Scientist: The target is the large ribosomal subunit protein eL30 from candidate division MSBL1, with this sequence: MDVNEELRETESSGKIVLGSNETLDATRSGESKLTIISTTCPGDVEEDIRKYSGREKVPLYYYPGGGKELGLALGKPFLVSTMAIIDTGDSNIRELGDVLDEDQLE

The starting design is an 83-residue minibinder: GIEDVYNSLDPVEKELFDLVIDQFIQLAKVQPDFSEETVEEGIKFFKENVGDFLPEQREAMKSLADKLLDNLSVVYDYIMSQQ

Co-folded model of the target and the binder:
Amino acid sequence: MDVNEELRETESSGKIVLGSNETLDATRSGESKLTIISTTCPGDVEEDIRKYSGREKVPLYYYPGGGKELGLALGKPFLVSTMAIIDTGDSNIRELGDVLDEDQLE
Amino acid sequence: GIEDVYNSLDPVEKELFDLVIDQFIQLAKVQPDFSEETVEEGIKFFKENVGDFLPEQREAMKSLADKLLDNLSVVYDYIMSQQ
Repeated sequence: MDVNEELRETESSGKIVLGSNETLDATRSGESKLTIISTTCPGDVEEDIRKYSGREKVPLYYYPGGGKELGLALGKPFLVSTMAIIDTGDSNIRELGDVLDEDQLE
Repeated sequence: GIEDVYNSLDPVEKELFDLVIDQFIQLAKVQPDFSEETVEEGIKFFKENVGDFLPEQREAMKSLADKLLDNLSVVYDYIMSQQ
């Protein structure tokens, strides 16, 4: 699976939100179908995402690059430390995620 | 010019400037419709999403975003000069 291609397909045919504020909101509400965390996501934001994803059973995916790489993959002029997928559209992106249980939260 | 903007920044703002401007420079190389509006949108996103930065950088990112927006055309010209 080409993750970057599936991300672009999701943006085109589905719906995504980008950045810490909207990602936390979507994960906390359970609206997110998959929440994606980059390697450079700050620890306090990651901790909150993991808490909400565990509570709401939102799947998580750890993107293998930093926010700079994720932003560039989406063609955005900004770092994307974390993002959420609201509607997968025509993509297969949901295949990436795993749901954490409470024992895995830190 | 851009030197005056950069020299007005504190050390944390300078580190963030380097990070943010490099992102714009890289995008400008590959996006044919890159424009001053692209830079403006990116800076506003950073200001709205300071949580994407380390806790100790967040106030500096807000301050930097305002300075970049106040000097948008100078910033844009600099980015394009790096092409």

How does it sit on the target?

Colleague: The structures and binding changes are all computed predictions, not measurements. Binder helices 2 and 3 cover a hydrophobic target loop containing P77, F78 and L79. Binder Q23 hydrogen-bonds to that loop's backbone, while binder F45 and F46 lie against target F78. The binder loop after helix 3 meets target S20, N21 and S81. Salt bridges join binder D22 to target K68 and binder R58 to target D44.

Scientist: Call the best design so far the reference. What does the binder replacement E36→K do?

Colleague: It scores about level with the reference and is not kept. Neither side chain makes a steady target contact from this spot on helix 3, which probably explains why reversing the charge matters so little.

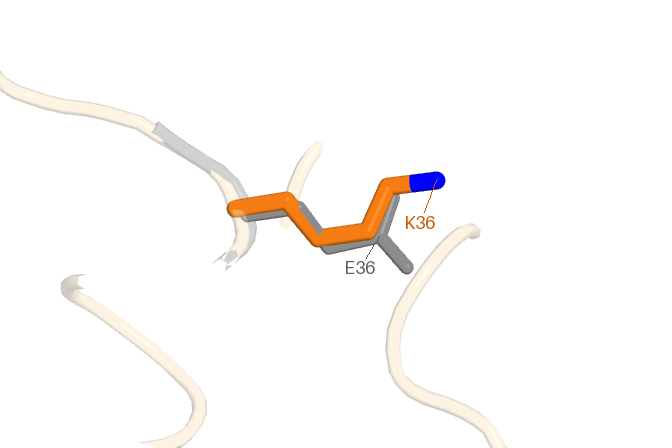
E36→K has no target residue near enough to draw; close-ups show the old side chain in gray, the new in orange and target residues in blue. Here and below, any dashes link polar atoms that lie close in one sampled model; only those that persist from model to model count as bonds in the text.

Scientist: What about D22→W + F45→L?

Colleague: Predicted affinity falls. The pair removes the helix 2 carboxylate that pairs with target K68 and the helix 3 ring that covers target L18, G19 and F78. Either loss could matter, but the variant cannot be placed reliably, so its new contacts are unknown.

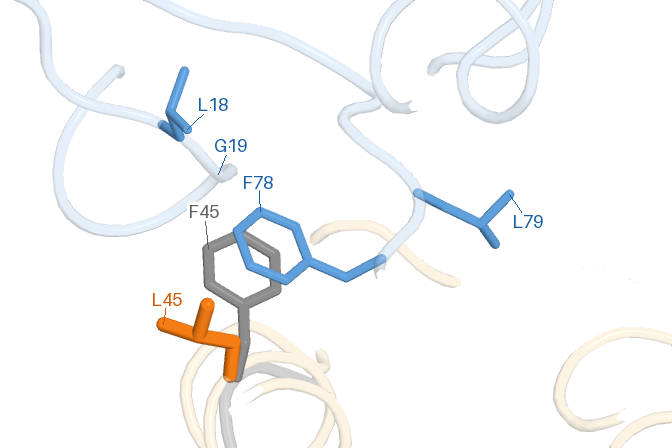
F45→L, overlaid on the earlier design's pose, with target L18, G19, F78 and L79.

Scientist: And L54→A?

Colleague: Predicted binding is essentially unchanged, and the reference stays. Leucine and alanine both just graze target P42 from the binder loop, so shortening the side chain seems to give up little.

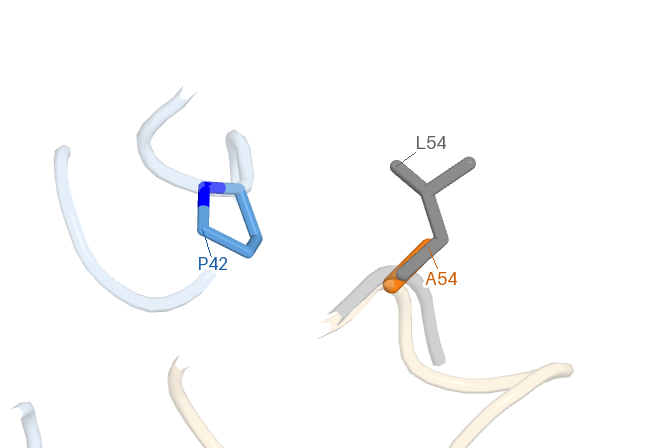
L54→A beside target P42.

Scientist: How does R58→F fare?

Colleague: It scores below the reference. Arginine on helix 4 pairs with the negative charge of target D44, which phenylalanine cannot do. Losing that salt bridge is the likely cause, though where the ring would sit is uncertain.

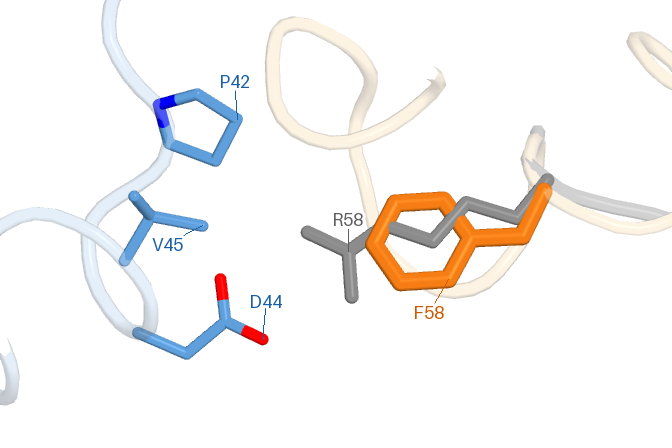
R58→F, overlaid on the earlier design's pose, with target P42, D44 and V45.

Scientist: What happens with P55→H?

Colleague: It is predicted to bind worse. The proline, at the start of helix 4, only brushes target D44, and the variant has no dependable pose. Proline often suits a helix's first turn, but the contacts themselves don't explain the drop.

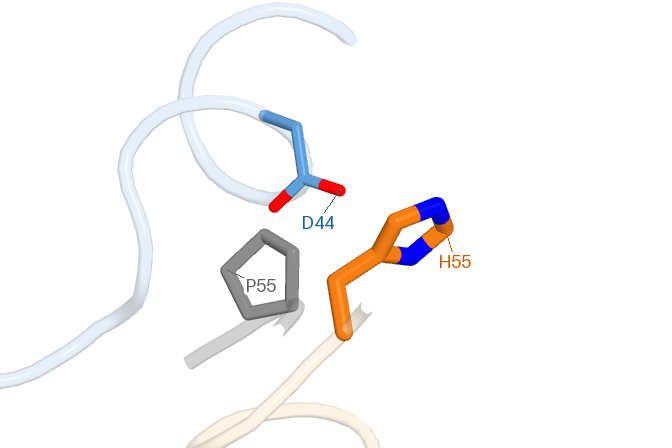
P55→H, overlaid on the earlier design's pose, with target D44.

Scientist: And the trial with F17→H + G51→D?

Colleague: Predicted affinity rises sharply, and this becomes the reference. Position 17 on helix 2 has no steady target contact before or after. In the loop, G51 lightly touches target S20, P42 and V45; aspartate also reaches target N21, while binder F53 loses its packing against target L79. Aspartate might suit the start of the target helix at S20 and N21, where negative charge is generally favorable, or it might stiffen the binder loop. These light contacts don't establish a cause, however, and neither replacement is tested alone.

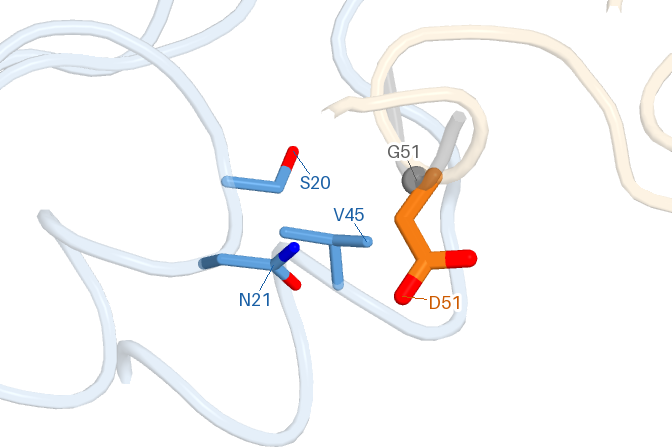
G51→D with target S20, N21 and V45.

Scientist: What does E41→F do?

Colleague: It scores below the new reference. Glutamate on helix 3 rests against target P77, and phenylalanine reaches both P77 and F78. The added contact doesn't explain the decline, but it shows that more hydrophobic contact need not improve a prediction.

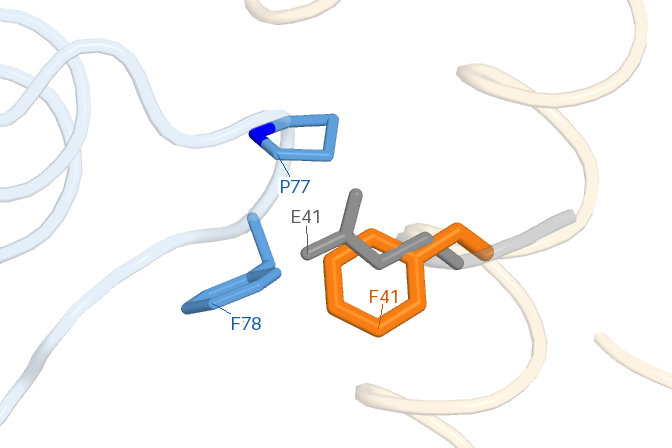
E41→F with target P77 and F78.

Scientist: How about D22→W + F45→M?

Colleague: That is predicted to bind far worse, with no trustworthy placement. The bridge to target K68 is gone again, and a flexible chain replaces the ring against target L18 and F78. Both trials with W22 also change F45, so their effects cannot be separated.

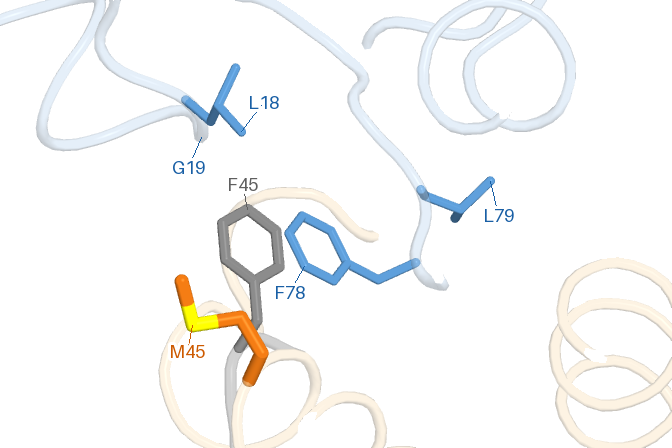
F45→M with target L18, G19, F78 and L79.

Scientist: And F53→Y + R58→W?

Colleague: Predicted affinity drops steeply. In the reference, loop residue F53 just skims target P42, and R58 pairs with target D44. The new contacts are uncertain. A second aromatic at 58 faring poorly fits a need for the positive charge, although the tyrosine may contribute.

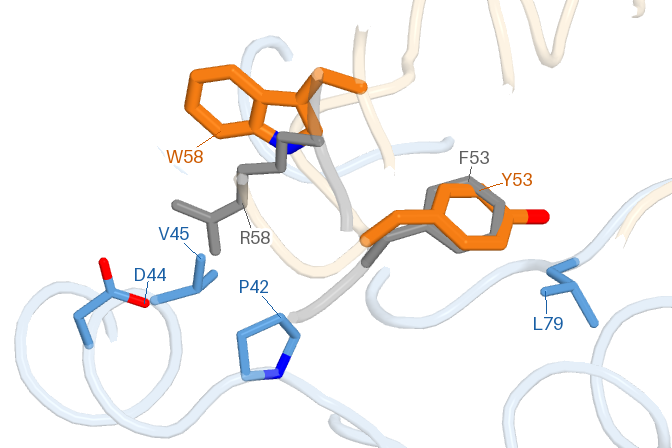
F53→Y + R58→W with target P42, D44, V45 and L79.

Scientist: What comes of L19→F + F46→V?

Colleague: The pair scores below the reference. Position 19 on helix 2 touches target L79 either way. On helix 3, F46 spans target F78 and L79, whereas the smaller valine reaches only F78. Binder F53 regains target L79, but binder Q23 loses its contact with target L72 and its hydrogen bonds to the backbone of K76 and F78. That disturbance may be the cost, and either replacement could cause it.

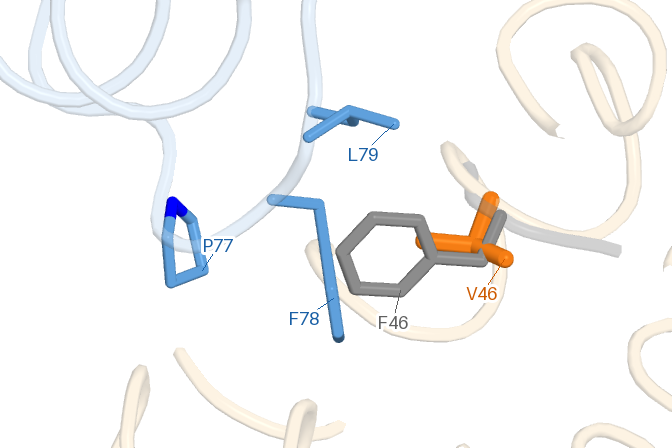
F46→V with target P77, F78 and L79.

Scientist: What about F45→L + D51→N?

Colleague: It is predicted to bind much worse, and its pose is unresolved. Leucine removes the ring lying on target L18 and F78, while asparagine removes the charge near target S20 and N21. Every variant lacking F45 has fared poorly, though always with a second replacement present.

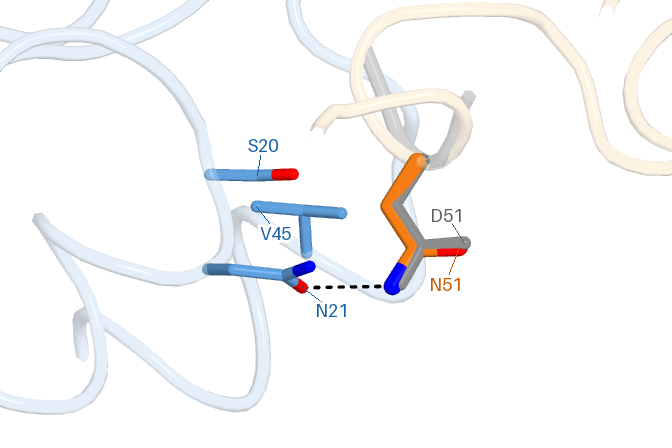
D51→N with target S20, N21 and V45.

Scientist: And D52→N + R58→N?

Colleague: This scores far below the reference. Loop residue D52 nestles against target G19 and S81 and hydrogen-bonds to target S20, including its backbone. Asparagine keeps roughly that shape but loses the charge, and at 58 it cannot form the salt bridge to target D44. Without a reliable pose, I can only infer that one or both polar anchors suffer.

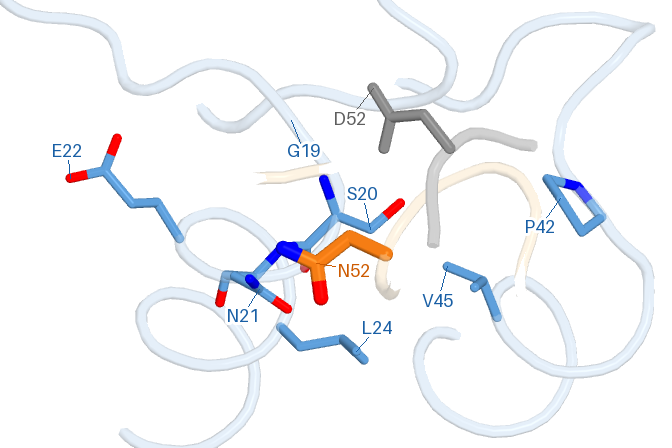
D52→N, overlaid on the earlier design's pose, with target residues including G19, S20 and N21.

Scientist: How does F46→H do?

Colleague: It scores far above the reference and takes its place. Histidine keeps a flat ring against target F78 and L79 and adds a hydrogen bond to the backbone of L79, while binder Q23 loses a contact with that same residue. The gain plausibly comes from satisfying a polar backbone group within a hydrophobic patch, which neither the phenylalanine nor the valine side chain can do.

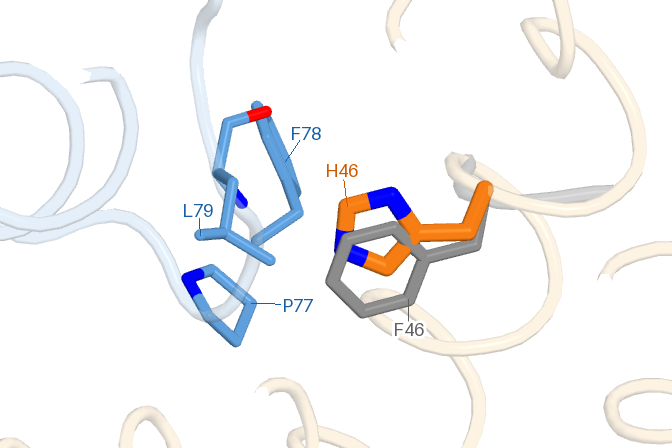
F46→H with target P77, F78 and L79.

Scientist: What does E48→A change?

Colleague: Predicted affinity holds about steady, so the reference keeps E48. This helix 3 residue hydrogen-bonds to target N21 through its own backbone, and alanine does too, presumably making the side chain dispensable. Binder Q23 also recovers its contact with target L79, to no evident benefit.

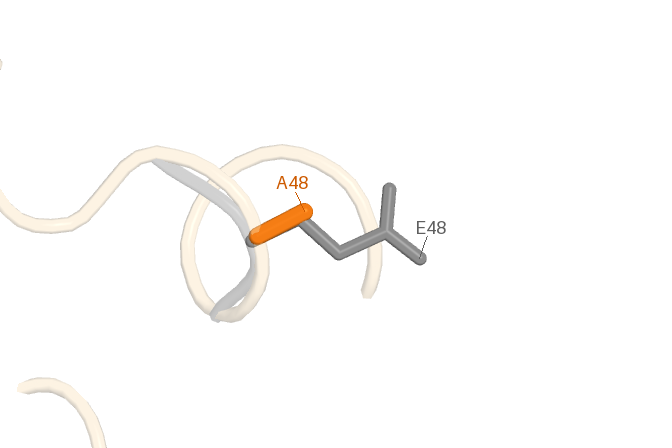
E48→A, with no target residue near enough to draw.

Scientist: And E41→D?

Colleague: It is predicted to bind worse. Aspartate keeps the charge but is one carbon shorter, and the contact with target P77 disappears. Since the bulkier phenylalanine also fell short, this position may favor glutamate's combination of reach, flexibility and polarity.

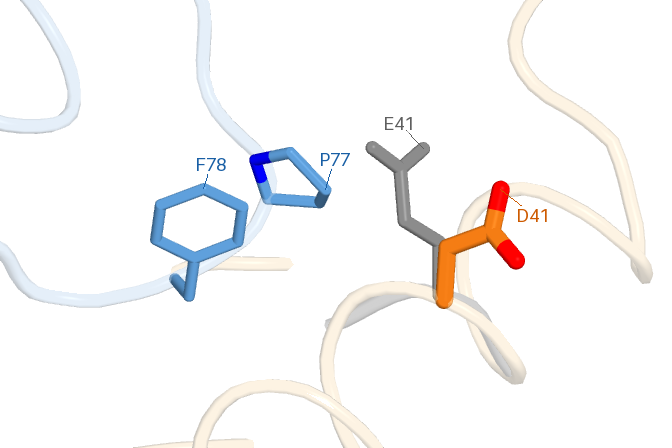
E41→D with target P77 and F78.

Scientist: What about G42→V?

Colleague: Predicted affinity falls a long way. Glycine on helix 3 scarcely meets target P77 and F78, while valine presses against both. Binder N49 gains contact with target G19, and binder D52 a hydrogen bond to the backbone of target S81. Yet binder Q23 again loses target L72 and its backbone bonds to K76 and F78. The added bulk probably wedges the target loop away from Q23.

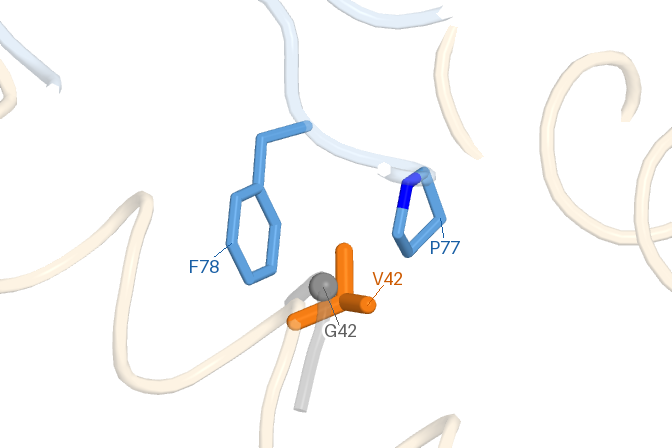
G42→V with target P77 and F78.

Scientist: Which design comes out best overall?

Colleague: The one carrying F17→H + F46→H + G51→D. It is predicted to bind far better than the start, with a confidently modelled interface: GIEDVYNSLDPVEKELHDLVIDQFIQLAKVQPDFSEETVEEGIKFHKENVDDFLPEQREAMKSLADKLLDNLSVVYDYIMSQQ

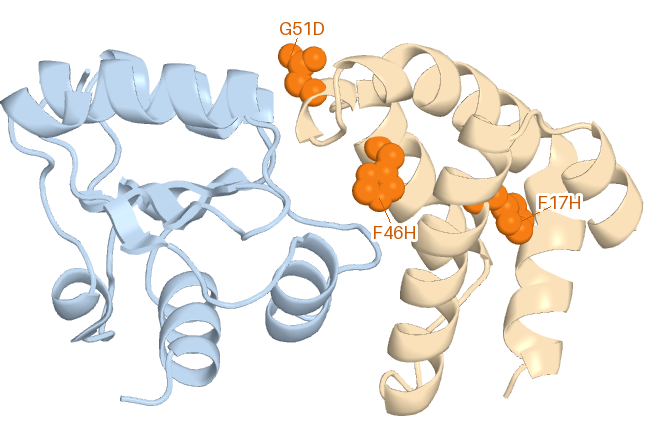
The whole final complex, with the target in pale blue, the binder in pale orange and side chains that differ from the start as orange spheres.

Scientist: So what does this target want from a binder?

Colleague: The predictions favor a close fit around its P77 to L79 loop, combined with hydrogen bonds to that loop's backbone. On the binder, that means histidine at 46, glycine's small size at 42, glutamate at 41 and probably phenylalanine at 45. Glutamine at 23 looks central from its contacts, though it is never replaced.

Around that core, they favor arginine at 58 facing target D44. Aspartates at 51 and 52 near target S20, and at 22 facing target K68, also look useful, but the evidence comes from paired replacements, as it does for histidine at 17. Binder positions 36, 48 and 54 tolerate the replacements tried. The predictions argue against adding bulk at 41 or 42, shortening 41, exchanging P55 for histidine, removing the salt bridges, or gaining contacts at the expense of Q23's hydrogen bonds.